The binder covers two adjoining surfaces of a PAS domain-containing protein from Gammaproteobacteria: a helix with exposed nonpolar side chains, and a sheet whose hydrophobic centre is rimmed with charges. It is a 63-residue minibinder with two helices.

Target sequence: MLFGRKSRAVESAAKDEDLAWRLDAIGQNVATIRFTPDGQILSANPLFLAAVGYSADELVGKHHRIFCDEDYQASAAYVRFWKELASGTPQRGVFKRLRRDGTPVWLEATYFPVKNAEGAVVEVQKIAA

Starting binder: SLTLNRARAWAQELERILQEGEAAAADGEESADAASGPARRHRFRIYRTRLKQLRQLIREAEQ

Computed backbone of the complex, before any changes:
Amino acid sequence: MLFGRKSRAVESAAKDEDLAWRLDAIGQNVATIRFTPDGQILSANPLFLAAVGYSADELVGKHHRIFCDEDYQASAAYVRFWKELASGTPQRGVFKRLRRDGTPVWLEATYFPVKNAEGAVVEVQKIAA
Amino acid sequence: SLTLNRARAWAQELERILQEGEAAAADGEESADAASGPARRHRFRIYRTRLKQLRQLIREAEQ
């Protein structure tokens, strides 16, 4: 019986899909957003979108600075925030951010880098309480 | 895979947060958190549950 001859490749793909699905399920109860190491928005889950009042289409490709007031965006502290994340240092705190309509929201959150197999930071993930 | 590394990074961050919270409690530095004690305990219960889920997922992916 040769029904399973290609089953290793199929099983590996199914395991990868299952891994992604399970990680999604773990994350669905917390507001999450992912960035490139320099702060461009890659994706955000529904809880995060609801918290900031944007749709996904409005965010993907934009930079994290759209959530920040103009003084902070221009500050050395903001440059350092992304520099530290890109170099592998997590950032935690309670952050004042701006919703789409310009009103403030305060987010207790952690930003943490995600590294590839070579140890390079390839993403930054934010989880907010 | 990148998905596995996302899970690892999240688990590592939760471990760090919980370890820091345990250290603060052991040192008696809870007075600043007294007004938020129930909310903090609820958050930490959520974090522990999530960490268990992440650890299980990672363990199975590494088999």

The binder's first helix sets W10 between the target's helix and sheet, A9 against target F112 and V114, and E13 beside target R92. Its second helix follows target L19, R22, L23 and I26.

All structures and binding changes here are computed, not measured. Each variant is made from the reference, meaning the best design so far, and compared with it. Edits always refer to the binder.

## Variant 1

Problem: Is T3S+L4E predicted to improve on the starting design?

Solution: No, it is a step backward. Binder S3 gains hydrogen bonds to target D16, and E4 still touches target L19, but binder A7 loses target L23. A charge beside the nonpolar L19 may cost more than the new bonds return.

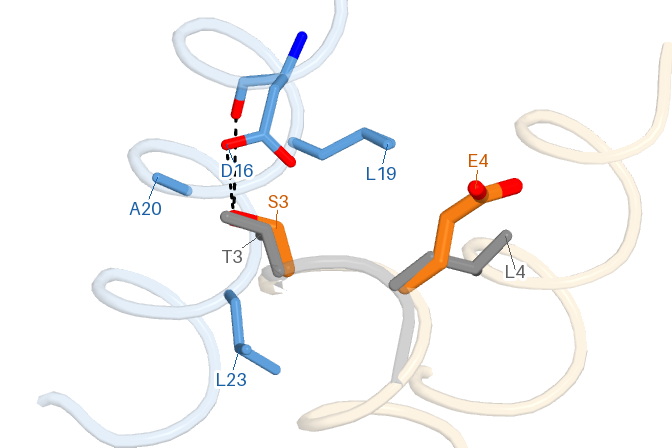
T3S+L4E near target D16, L19, A20 and L23, with old side chains gray, new ones orange and target residues blue. Each close-up shows one of several predicted models, with close polar atoms joined by dashes; the text goes by what most predictions agree on, which may be fewer bonds.

## Variant 2

Problem: Compared with the reference, does A32P+F44D+Q53E bind better?

Solution: No, predicted binding is on a par, and the reference stays. Binder positions 32 and 44 make no lasting target contact before or after. E53 rests on target I26 as Q53 does, plausibly because the two have similar shapes.

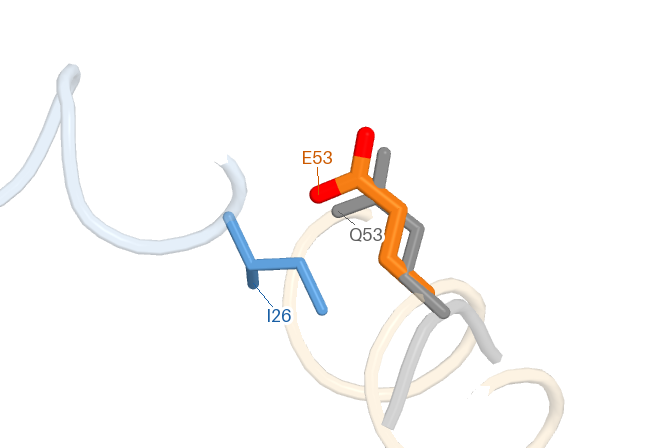
Q53E beside target I26.

## Variant 3

Problem: How does W10F+A34I change predicted affinity?

Solution: It probably lowers it. Binder W10 spans target L23, I26, G27, V30, F112 and I127, whereas the smaller F10 reaches only F112 and I127. That shorter reach may matter in this setting, though A34I, off the interface, could also contribute.

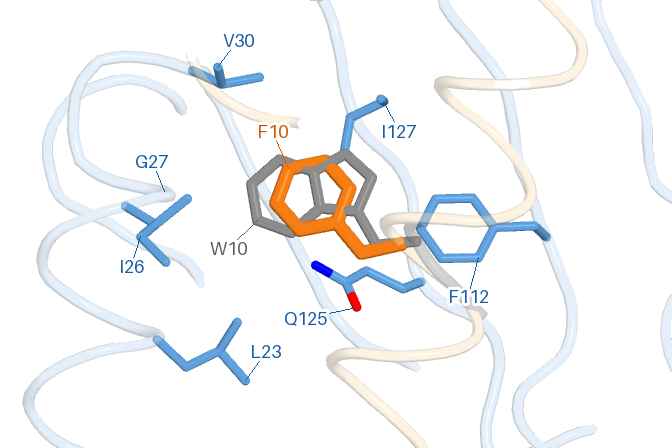
W10F among target L23, I26, V30, F112 and I127.

## Variant 4

Problem: Is predicted binding lower or higher after A9E+E20Q+L57F?

Solution: Much lower. The binder cannot be placed reliably, so only the old contacts offer clues. A9E puts a charge against target F112 and V114, E20Q removes a charge paired with target R92, and L57F adds bulk against the target helix. Any of these could be responsible.

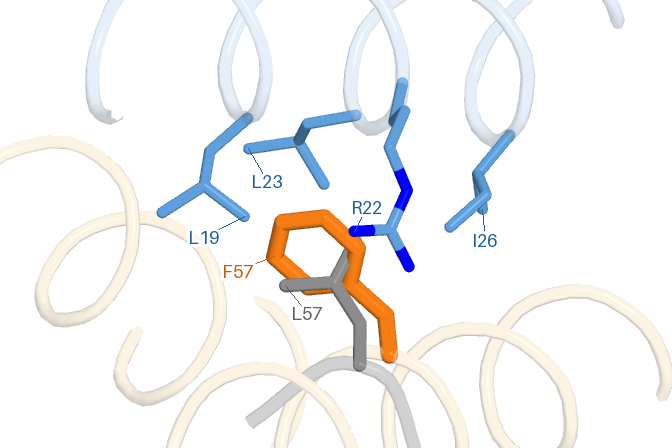
L57F near target L19, R22, L23 and I26.

## Variant 5

Problem: Would L2N+E20S+L54K be expected to make binding worse or better?

Solution: Far worse, with no dependable bound arrangement. Binder L54 lies on target I26, where a charged lysine is likely a poor substitute. The variant also gives up E20's salt bridge to target R92 and alters the peripheral L2, so the blame cannot be assigned.

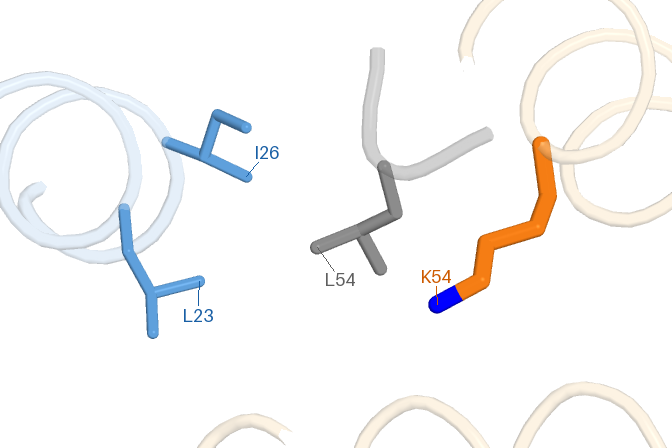
L54K, overlaid on the reference's pose, near target L23 and I26.

## Variant 6

Problem: Is L2D+R16M+Q53E predicted to be an improvement?

Solution: No, it is a setback. Binder M16 removes a positive charge near target R92 but gives up most of R16's packing there. Position 2 drifts from the target sheet toward target D16, and binder N5 loses its hydrogen bond to the backbone of target K115. These losses may outweigh any eased repulsion.

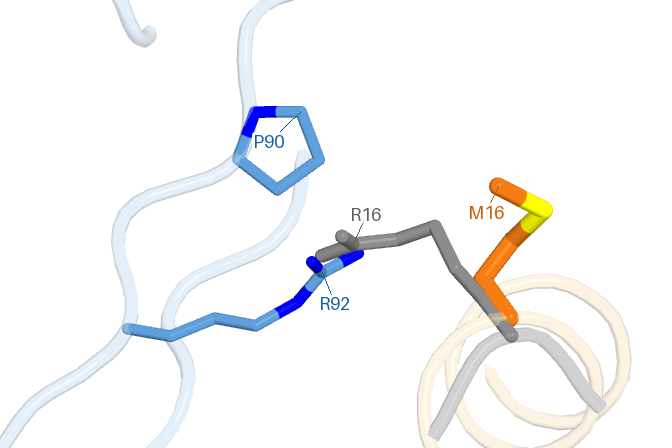
R16M beside target P90 and R92.

## Variant 7

Problem: Does A7Y+Q63D bind better than the reference?

Solution: No, predicted binding declines sharply, and the binder's placement is uncertain. Binder A7 sits against target L23, while the terminal Q63 only grazes target K15. Crowding by the large tyrosine seems the likelier cause, although the edits are not separated.

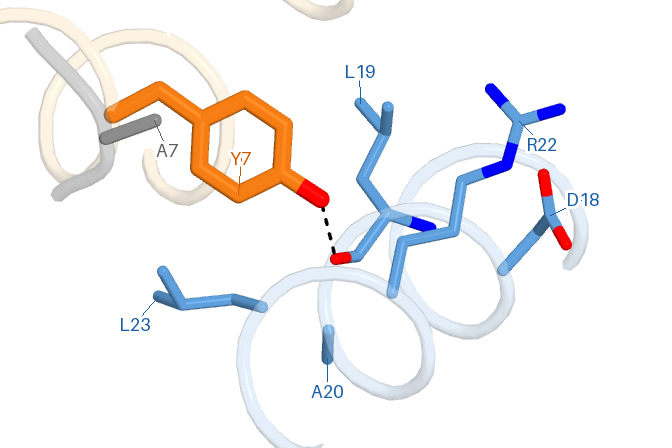
A7Y near target L19, A20, R22 and L23.

## Variant 8

Problem: What does R50F+L54M do to modelled affinity?

Solution: It probably lowers it. Binder F50 keeps target I26 and V30, and M54 adds target L23. Meanwhile binder A7 loses L23, and W10 trades L23 and I26 for target T32 and Q125. The new side chains may be displacing their neighbours.

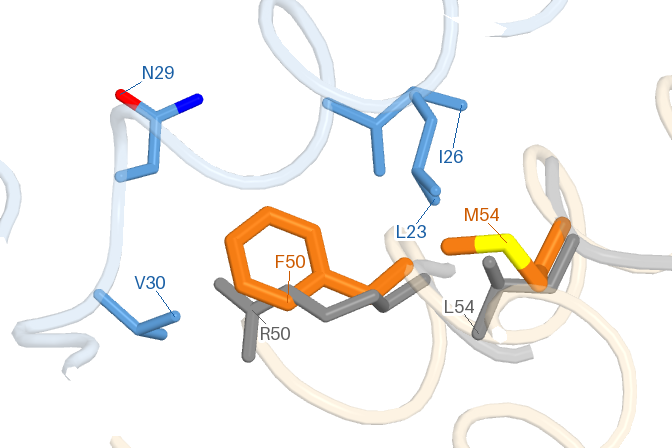
R50F+L54M against target L23, I26, N29 and V30.

## Variant 9

Problem: Does E13A+Y47W+R50F leave computed binding lower or higher?

Solution: Lower. Binder A13 cannot make E13's salt bridge to target R92 or its hydrogen bond to target T110. W47 gains target I127, A128 and A129, and F50 adds target G27, but more nonpolar contact evidently does not guarantee a better fit.

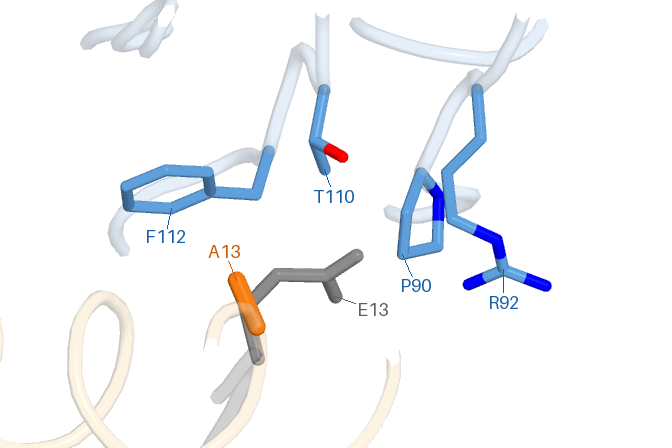
E13A near target P90, R92, T110 and F112.

## Variant 10

Problem: Would L2Y+T3R+A9W make this a worse binder or a better one?

Solution: Much worse, by prediction, with no trustworthy complex. All three edits add bulk. Binder T3 lies against target L19 and A20, and A9 against target F112 and V114, so larger residues may prop the first helix away from the surface.

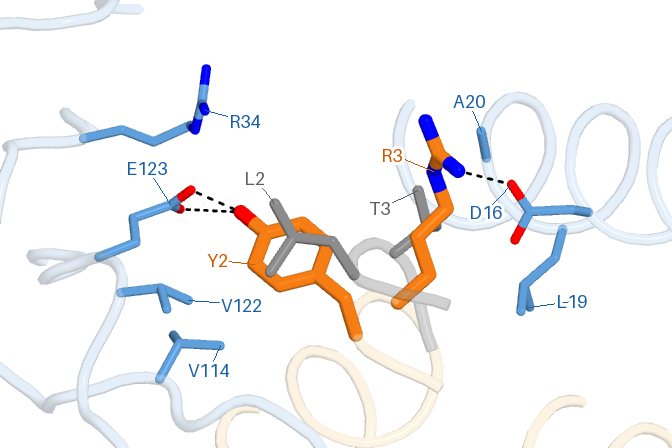
L2Y+T3R near target D16, L19, A20, V114, V122 and E123.

## Variant 11

Problem: Is W10F+A35S+R50K predicted to beat the reference?

Solution: No, it is roughly equal and is not kept. Binder F10 again touches only target F112 and I127. K50 retains target I26 and V30 and adds a hydrogen bond to the I26 backbone, while S35 stays off the interface. Variant 3 has a similar bond, so the contacts do not explain why the two fare differently.

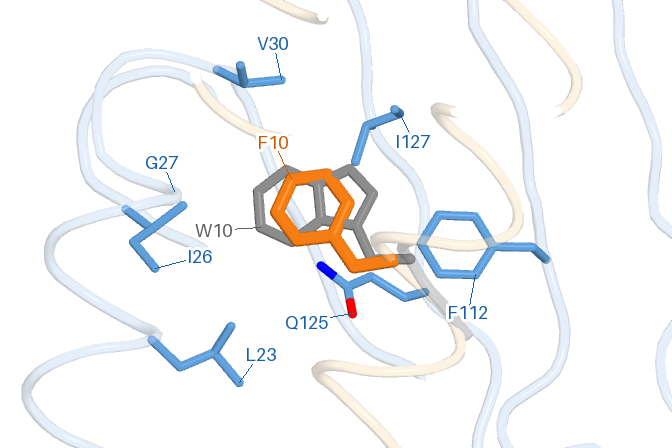
W10F with target I26, G27, V30, F112 and I127.

## Variant 12

Problem: Does A9G+E20D+Y47L improve binding over the reference?

Solution: No, computed binding is about level, so the reference holds. Binder G9 only brushes target F112, and D20 exchanges the salt bridge to target R92 for a place near the negative target E108. L47 gains target N29 and V30, which may offset those losses.

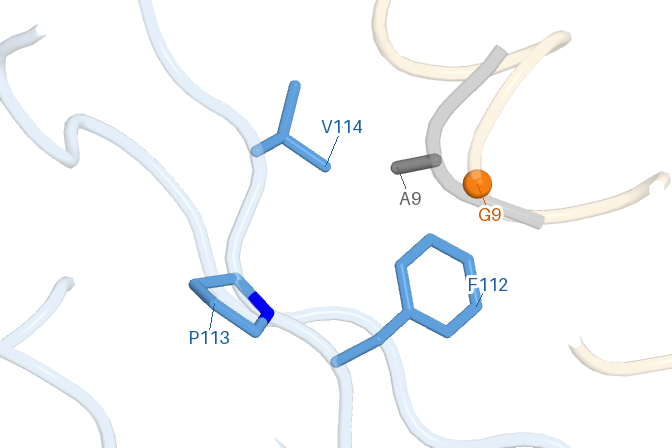
A9G beside target F112, P113 and V114.

## Variant 13

Problem: How does R6K+E13D+E20T affect expected affinity?

Solution: It probably reduces it. Binder K6 preserves the salt bridge to target E123, and D13 still hydrogen-bonds to target T110. However, neither the shorter D13 nor the neutral T20 pairs with target R92, and losing both bridges is a plausible cause.

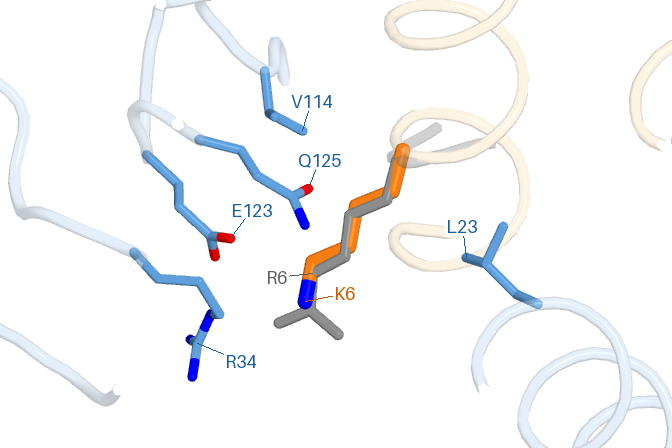
R6K near target R34, V114 and E123.

## Variant 14

Problem: Is modelled binding lower or higher with S1W+A9V?

Solution: Far lower, and no clear docking emerges. Binder S1 hardly meets target L19, whereas A9 lies directly on the target sheet. Branched valine is wider than alanine and less suited to a helix, which could explain the drop, though W1 may share the blame.

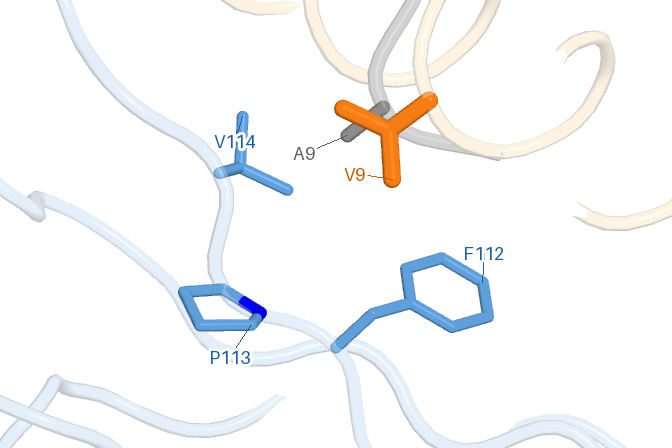
A9V against target F112, P113 and V114.

## Variant 15

Problem: Should we expect worse or better binding from E13L+I17T+R50S?

Solution: Much worse, in the prediction. Binder L13 still rests on target T110 and F112, without glutamate's polar bonds. T17 nearly loses target R92, and S50 only skims target I26 and V30. Loosening both binder helices together may be too costly.

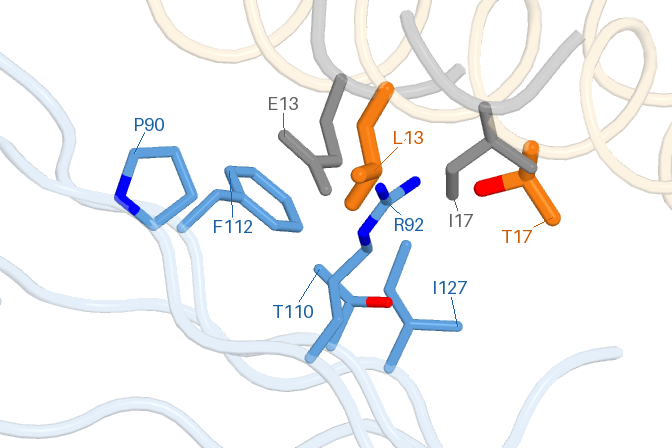
E13L+I17T near target P90, R92, T110 and F112.

## Variant 16

Problem: Is L4F+E13Y+L54I predicted to be a step forward?

Solution: No, it is a large step back, leaving no reliable contacts to read. Tyrosine cannot reproduce binder E13's salt bridge to target R92, and the other edits reshape side chains that meet target L19 and I26. The cause remains unresolved.

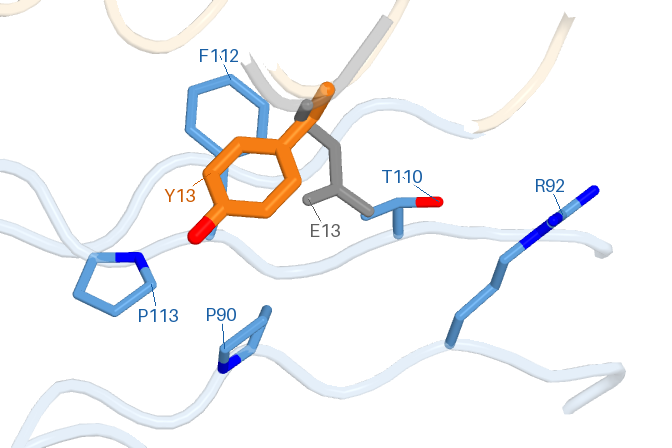
E13Y beside target P90, R92, T110 and F112.

## Variant 17

Problem: Compared with the reference, does E13I+R50A bind better?

Solution: Yes, predicted binding improves, and this becomes the reference. Binder I13 lies on target P90, T110 and F112 without polar bonds, and A50 scarcely reaches target I26. Elsewhere, binder W10 gains target T32, and R43 gains target A129. Trimming position 50 may let the binder settle differently. Yet the similar variant 15 fares badly, so exact side-chain choice or keeping binder I17 may matter.

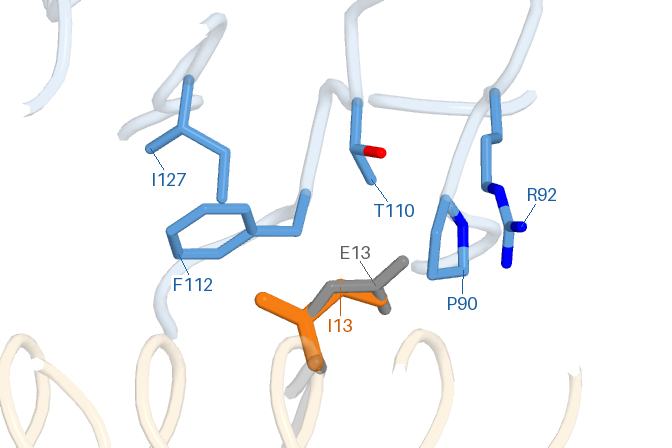
E13I near target P90, R92, T110 and F112.

## Variant 18

Problem: How does L2Q+W10F+I13E change the new reference's predicted affinity?

Solution: It probably raises it, and all three edits are carried forward. Binder E13 recovers its salt bridge to target R92 and hydrogen bond to target T110, although binder I17 and E20 lose R92. Q2 stays peripheral. F10 now reaches target G27 and V30 as well as F112 and I127. Earlier F10 variants carry a long R50 or K50, so A50 may give the ring room to settle.

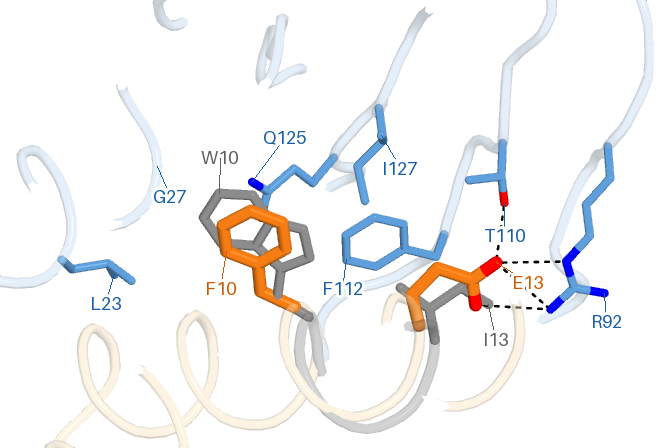
W10F+I13E among target G27, R92, T110, F112 and I127.

## Variant 19

Problem: Is predicted binding lower or higher after F10Q+E13W?

Solution: Lower, so the reference stands. Binder Q10 hydrogen-bonds to target Q125 but leaves target G27, V30 and I127. W13 covers target P90, R92, T110 and F112 without glutamate's polar bonds. The pair seems to mismatch the surface, with a polar group in the hydrophobic centre and a ring on the charged rim.

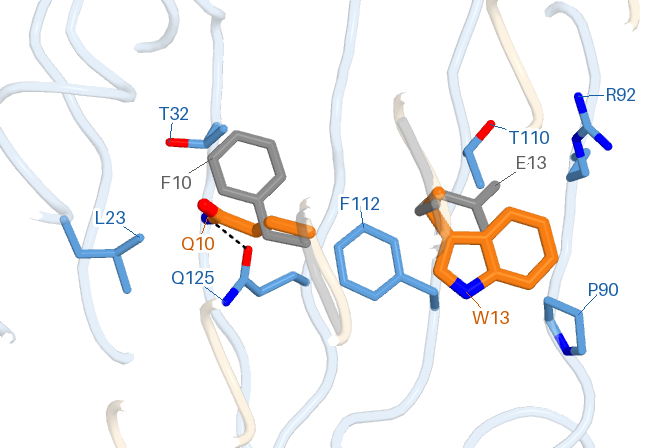
F10Q+E13W near target P90, R92, T110, F112 and Q125.

## What the target wants

The best design overall is variant 18, which differs from the start by L2Q+W10F+R50A. It is predicted to bind better than the start, with a confidently modelled interface.

Final binder: SQTLNRARAFAQELERILQEGEAAAADGEESADAASGPARRHRFRIYRTALKQLRQLIREAEQ

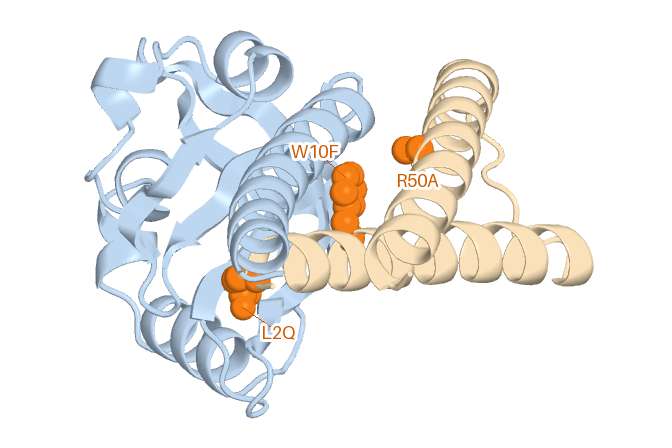
The final complex, with the target pale blue, the binder pale orange and side chains that differ from the start as orange spheres.

On the binder's first helix, the predictions favor an aromatic residue at position 10, over target F112 and I127. Phenylalanine does best alongside alanine at 50, though no variant isolates either edit. At the rim they favor binder E13, bonded to target R92 and T110, with isoleucine also workable in the company of A50. Binder R6, R43 and E60 pair with target E123, E108 and R22, respectively.

Along the target helix, the predictions favor keeping the binder's nonpolar L4, L54 and L57. Positions 7 and 9 appear to need small side chains, since every variant that enlarges either one fares far worse. Because edits always come in groups, the cautions are inferences: avoid bulk at 7 and 9, charge at 4 and 54, a polar residue at 10, and loosening several contacts at once.